# Designing a nanobody against a Lentibacillus DUF4258 domain-containing protein

Target sequence: MIKYFQRNNWKGNVKGKGDKKLDILKTIKKNIITGKWWFSAHALKKCDEREIDIEKLVISLIEGEIIEDYPDDPRGHSCLILSYIKNQSVHTVCAIKDGSAIFITAYYPEPLNG

Starting nanobody, numbered sequentially rather than by an antibody scheme: EVQLLESGGGLVQPGGSLRLSCAASGRTFSIRGMAWFRQAPGKERELVSEIFGDDSTNYADSVKGRFTISRDNSKNTLYLQMNSLKPEDTAVYYCNANLGGYSGGKSYWGQGTLVTVSS

Modelled complex:
């Protein structure tokens, strides 16, 4: 499994104290709407392997909600977003880099204790 | 439209080194990230390494410490330095360029360059 490493040039400081989950989610949604997004090569490969339609996924993220926040991620501030393609839940790991949203991976979550 | 052309593959003994190149041409200003993939006979294509617009990198565990991805933006060229090569590194290596949301998330592939590691 390819692992993501923190980039040496990850210099995005979050804004001052406050609700950091809402700030990053709003930024990701704005970036999706304005076309400032892309998938890492890892994410594209995983979406292909997992049969996740990347166009439908990106659209679904506009209505997504943050379910885990990773402010101390070695790759920089990232989060896990829950969204739905039709009735299927999808998890997407997202970050902000150079003013753009980067989609690091996506998967269909497994049922709990399943 | 983006065209990618790989070169630098060949036959090498275990422990040897090769340097792959991928020359990008066309609408290269649209490229947001680049990657190397490989496909061994009978196996699915797998990600080897990727480099992002800020020069940060990601590597498959199997090549970490042995391979180095880099790029020269003035020449629109992506490189993969492969050291300490093993027979399991034998594959066709493909260059990939990722264009991002303004291009609908499209990516482009080269035709591949063969690397054979055998005594």
């Amino acid at each position: 499994m390819i692992k993501y490493f923190q980039r040496n040039n990850w210099k995005g400081n979050v804004k001052g104290k406050g609700d950091k989950k809402l700030d990053i989610l709003k930024t990701i949604k704005k970036n999706i709407i304005t076309g400032k997004w892309w998938f890492s090569a890892h994410a594209l490969k995983k979406c292909d392997e997992r049969e996740i339609d990347i166009e439908k996924l990106v659209i679904s993220l506009i209505e997504g909600e943050i379910i885990e926040d990773y402010p101390d991620d070695p790759r920089g501030h990232s989060c896990l977003i829950l969204s739905y393609i039709k009735n299927q839940s999808v998890h997407t790991v997202c970050a902000i880099k150079d003013g753009s949203a980067i989609f690091i991976t996506a998967y269909y979550p497994e049922p709990l204790n399943g | 439209e983006v065209q990618l052309l790989e070169s630098g593959g060949g036959l090498v003994q275990p422990g040897g080194s090769l340097r792959l190149s991928c020359a990008a041409s066309g609408r290269t200003f649209s490229i947001r990230g680049m990657a190397w993939f490989r496909q061994a006979p009978g196996k699915e294509r797998e990600l080897v390494s990727e480099i992002f617009g800020d020069d940060s990198t990601n590597y498959a565990d199997s090549v970490k410490g042995r391979f180095t991805i880099s790029r020269d933006n003035s020449k629109n060229t992506l490189y993969l330095q492969m050291n300490s090569l093993k027979p399991e590194d034998t594959a066709v290596y493909y260059c990939n360029a990722n264009l991002g949301g303004y291009s609908g998330g499209k990516s482009y592939w080269g035709q591949g360059t063969l690397v054979t590691v055998s005594s």

All structures and outcomes here are computer predictions, untested by experiment.

## G53E

Does G53E sacrifice binding strength? No, predicted strength improves, and this mutant becomes the running best. The starting nanobody has no reliable placement on the target. With the swap, E53 in CDR2 just grazes the target's W38 and D98. Such faint contact, partly with another acid, does not explain the gain.

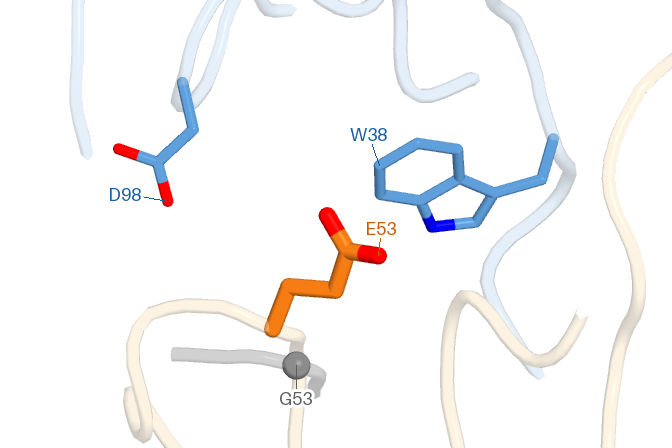
G53E near the target's W38 and D98, with the old side chain gray, the new one orange and target residues blue. Each close-up shows one of several predicted models, with close polar atoms joined by dashes; some don't hold up in repeat predictions, and the text doesn't count them.

## S56Y

Is the S56Y mutant worse at binding than the running best? No, it is predicted to be far better, and it is carried forward with G53E. This CDR2 position trades a hydrogen bond to the target's K97 for contact with its R75, while the binder's F52 gains contact with target I104. A tyrosine ring offers arginine a broad surface, which may help seat the loop.

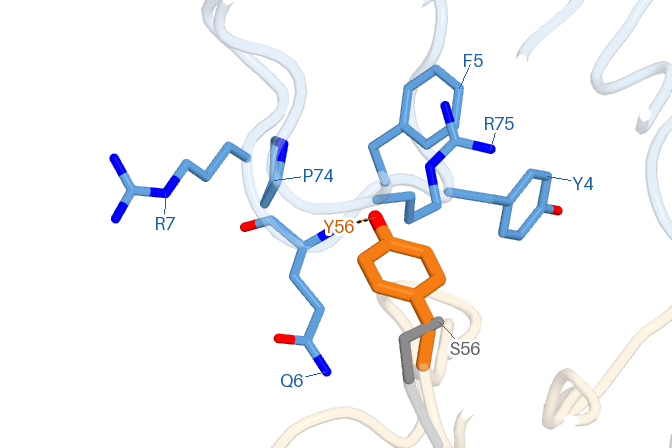
S56Y with target residues including P74 and R75, the old binder overlaid on the new pose.

## S107N

Should S107N be considered a gain-of-binding mutant? No, it loses predicted binding. In CDR3, serine only brushes the target's L44, whereas asparagine rests against it. A polar amide may be a poor partner for leucine.

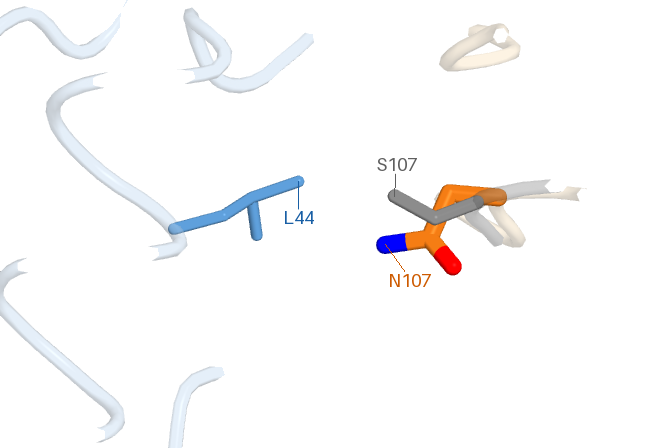
S107N beside the target's L44.

## G104P

Does G104P cost binding strength? Yes, the predicted loss is large. The CDR3 glycine skims the target's W37, while proline presses against both W37 and E55. However, the binder's G101 loses its backbone hydrogen bond to target G35. Proline's rigid ring probably bends the loop out of that pairing.

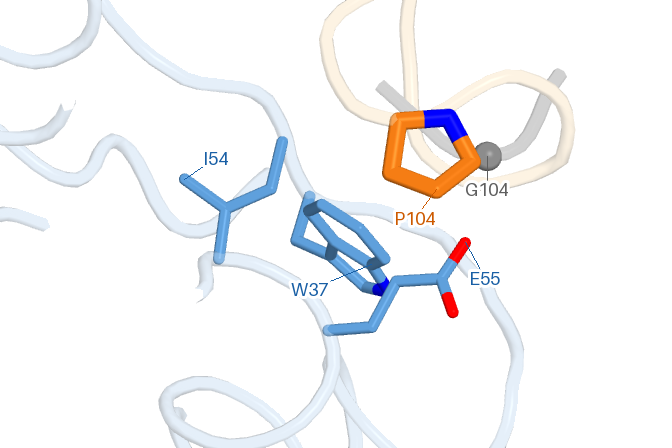
G104P with the target's W37, I54 and E55.

## S103P

Does S103P bind less well than the running best? Yes, far less well in the prediction. Neither side chain keeps steady contact with the target, so contacts offer no explanation. Proline may restrict the shape CDR3 needs.

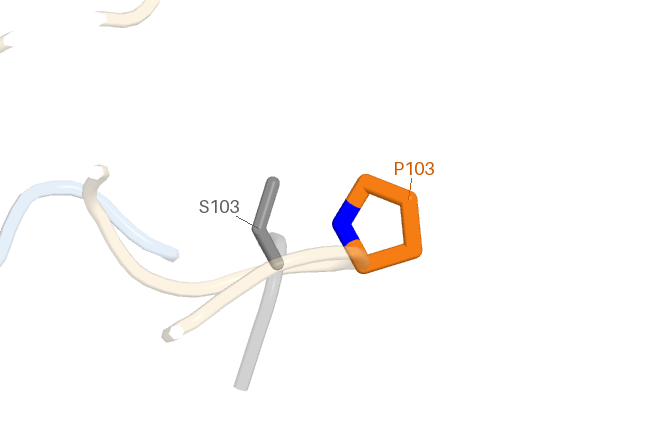
S103P, the old binder overlaid on the new pose, with no target residue near enough to draw.

## N58D/G104P

Does N58D/G104P count as a gain in binding? No, predicted binding falls sharply. In CDR2, D58 reaches the target's M1, where asparagine had no lasting contact. P104 again meets target W37 and E55, and the binder's G101 again loses its bond to target G35. G104P alone does similar damage, so N58D need not be at fault.

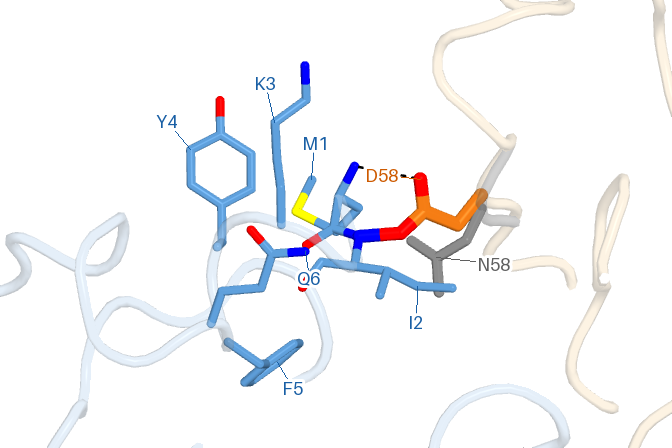
N58D with the target's first residues, M1 through Q6.

## N98Q/S107N

Does N98Q/S107N sacrifice binding strength? Yes, a great deal is predicted to be lost. In CDR3, the binder's N98 lies against target L44, but the longer glutamine meets S40 and A41 instead, while N107 closes on L44. The drop exceeds that of S107N alone, suggesting that N98Q adds harm in this pairing.

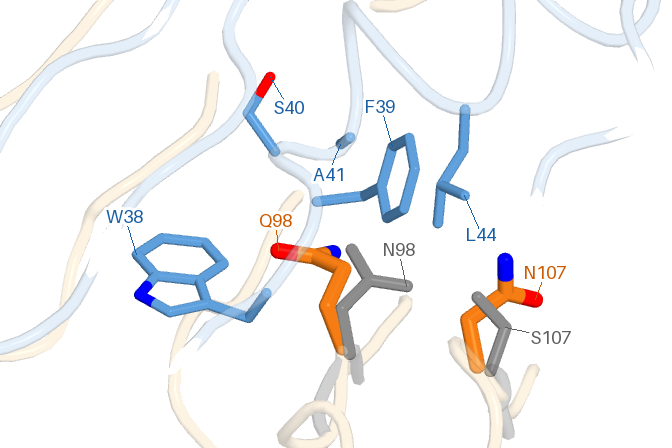
N98Q/S107N with target residues including S40, A41 and L44.

## G104P/S107N

Is G104P/S107N a weaker binder than the running best? Yes, it is predicted to be much weaker. The old residues lightly touch target W37 and L44, respectively, but the mutant cannot be placed with confidence. Each swap hurts alone, and neither rescues the other.

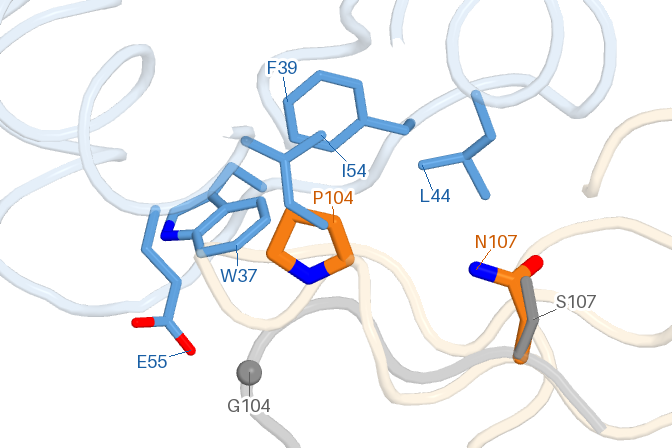
G104P/S107N overlaid on the earlier pose, with target residues including W37 and L44.

## F52Y/Y56W

Should F52Y/Y56W be considered a gain-of-binding mutant? No, it suffers a large predicted loss. In CDR2, F52 nestles among the target's W38, S40, I102 and I104, and Y56 leans on its R75. With both side chains enlarged, no dependable pose emerges. Crowding is possible, but neither swap can be singled out.

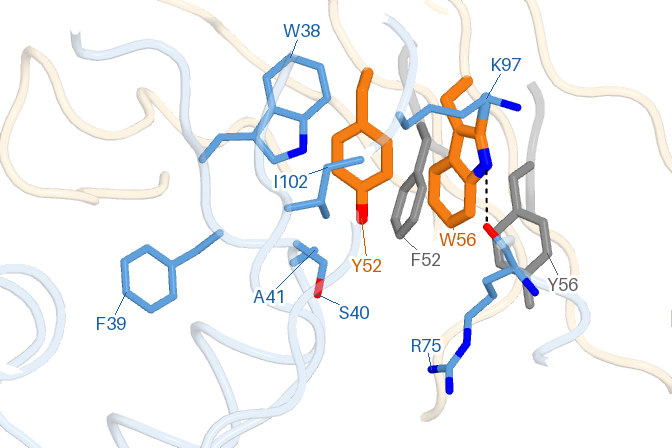
F52Y/Y56W with target residues including W38, S40, R75 and I102.

## N98D/G104D

Does N98D/G104D give up binding strength? Yes, modelled strength drops steeply. The binder's N98 sits against target L44 and its G104 grazes target W37, whereas the mutant has no trustworthy pose. Charges beside these hydrophobic residues may be costly, as may losing glycine's flexibility, but the effects are not separated.

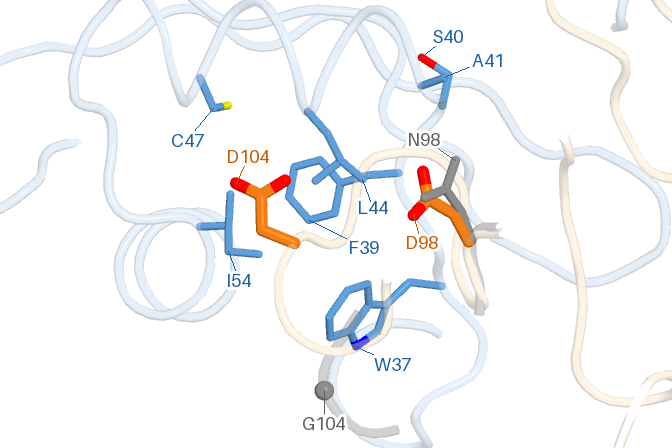
N98D/G104D overlaid on the earlier pose, with target residues including W37 and L44.

## G101Y

Is G101Y worse at binding than the running best? Yes, far worse by prediction. This CDR3 glycine hydrogen-bonds to the backbone of target G35 and W37, and with tyrosine the pose becomes uncertain. Such close backbone pairing probably leaves no room for a bulky ring.

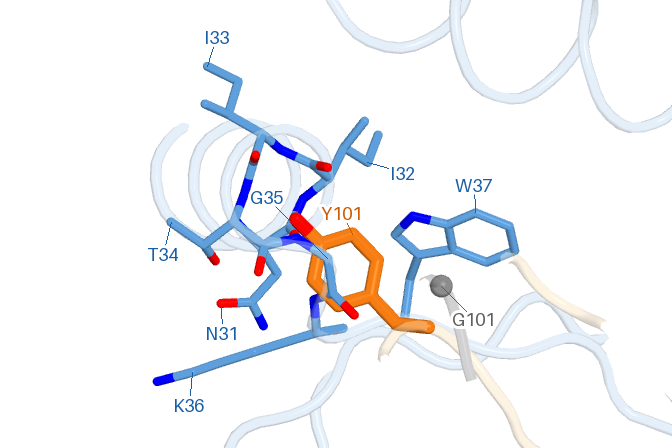
G101Y overlaid on the earlier pose, with target residues N31 through W37.

## G33P

Is G33P a gain-of-binding mutant? No, it loses heavily in predicted binding. In CDR1, proline firms up glycine's slight contact with target W38, and the binder's N98 gains a hydrogen bond to the backbone of target F39. But the binder's E50 and G101 lose their hydrogen bonds to the backbone of target H42 and G35, respectively, and its F52 leaves target I104. The local gain seems to unsettle the wider interface.

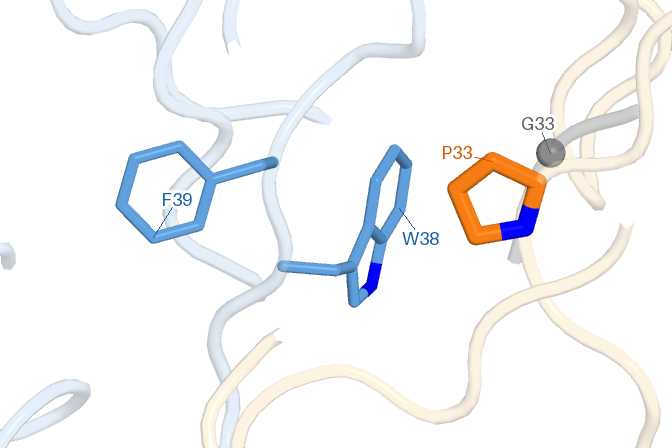
G33P beside the target's W38 and F39.

## F52I

Does F52I sacrifice binding strength? Yes, the expected sacrifice is large. Phenylalanine spans the target's W38, S40, I102 and I104, while isoleucine yields no convincing placement. Both are hydrophobic, so this patch appears to need the reach and flat face of a ring.

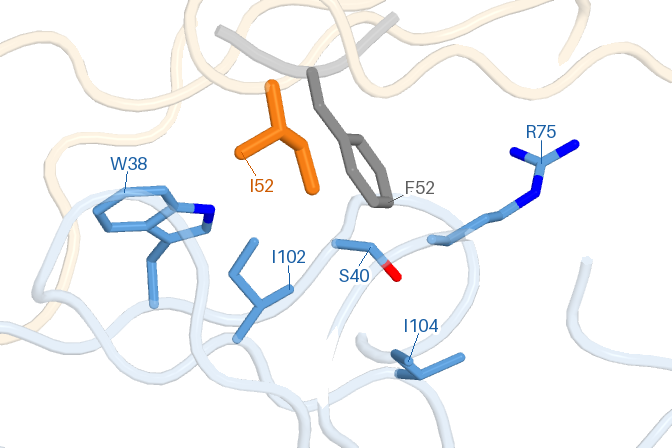
F52I with the target's W38, S40, R75, I102 and I104.

## F52Y/N58D

Does F52Y/N58D bind less well than the running best? No, it is predicted to bind better, and both swaps are carried forward. Y52 keeps the ring's contacts with target W38, S40 and I102, and exchanges I104 for R75, a plausible neighbour for its hydroxyl. D58 settles against target I2, where asparagine had no stable contact. Neither swap is tested alone, so the credit goes to the pair.

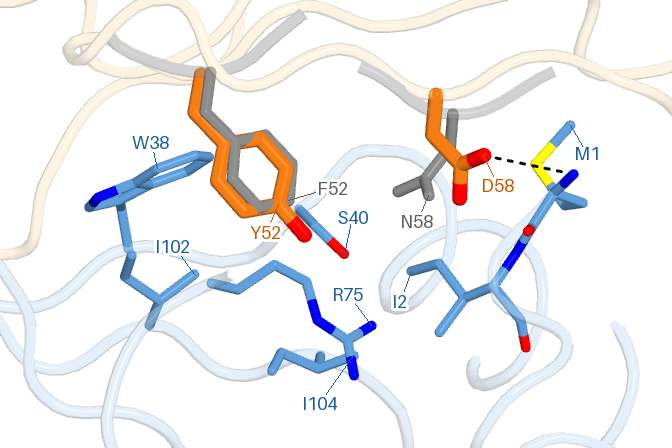
F52Y/N58D with target residues including I2, W38, S40, R75 and I102.

## G104P

Does G104P bring a gain in binding on this new background? No, the predicted loss is again large. Proline turns a faint touch on target W37 into firmer contact with W37 and E55. Meanwhile the binder's G101 and Y102 lose their backbone bonds to target G35, and its framework R45 loses a hydrogen bond to target K45. Stiffening the loop seems to cost more than the new contacts return.

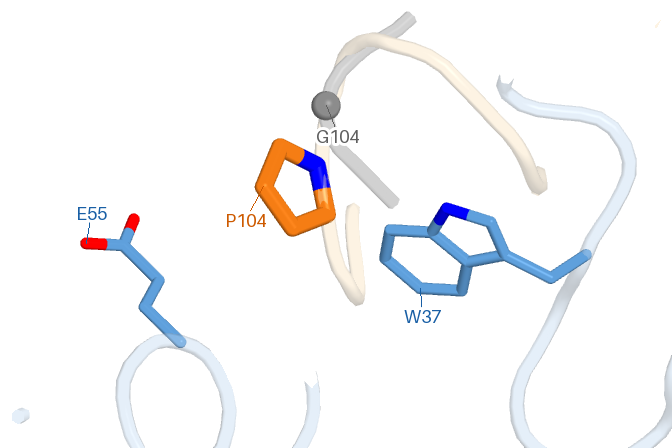
G104P with the target's W37 and E55.

## S107N

Does S107N sacrifice binding strength on this background? Yes, predicted strength declines again. Asparagine once more sits closer against target L44 than serine does, consistent with the larger polar group being unwelcome there.

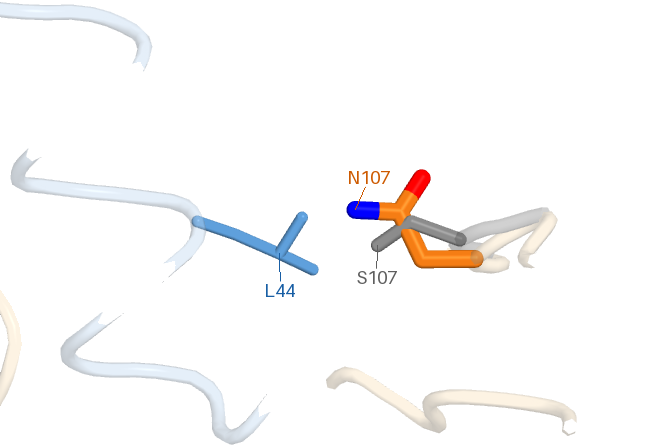
S107N next to the target's L44.

## The resulting design

Which design is best overall? G53E/S56Y/F52Y/N58D, with all its swaps in CDR2, is predicted to bind far better than the start and has a confidently modelled interface.

Final sequence: EVQLLESGGGLVQPGGSLRLSCAASGRTFSIRGMAWFRQAPGKERELVSEIYEDDYTDYADSVKGRFTISRDNSKNTLYLQMNSLKPEDTAVYYCNANLGGYSGGKSYWGQGTLVTVSS

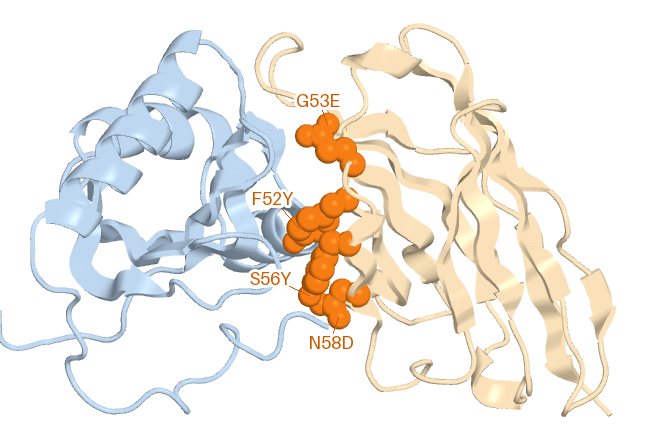
The final complex, target pale blue and binder pale orange, with side chains that differ from the start as orange spheres.

What does this target want from a binder? The predictions favor aromatic rings in CDR2: Y52 against target W38, S40, R75 and I102, and Y56 against target P74 and R75. Nearby, the binder's D54 forms a salt bridge with target K97, and its D58 meets target I2. E53 is favored without a clear contact to explain it.

In CDR3, they favor glycine at 101, pairing with the backbone of target G35 and W37, alongside Y102 at target T34 and G35. The binder's N98 covers target L44, and small residues suit binder positions 33, 103, 104 and 107.

The target's A41 and H42 are held by the binder's E50, through hydrogen bonds to their backbone, and by the hydrophobic framework residue L47, with F37 also against A41. The binder's R32 rests on target W38, and its R45 bonds to target K45.

The predictions argue against proline at 33, 103 or 104, a bulky ring at 101, isoleucine at 52 and asparagine at 107. Above all, they disfavor extra local contact that comes at the expense of hydrogen bonds to the target's backbone.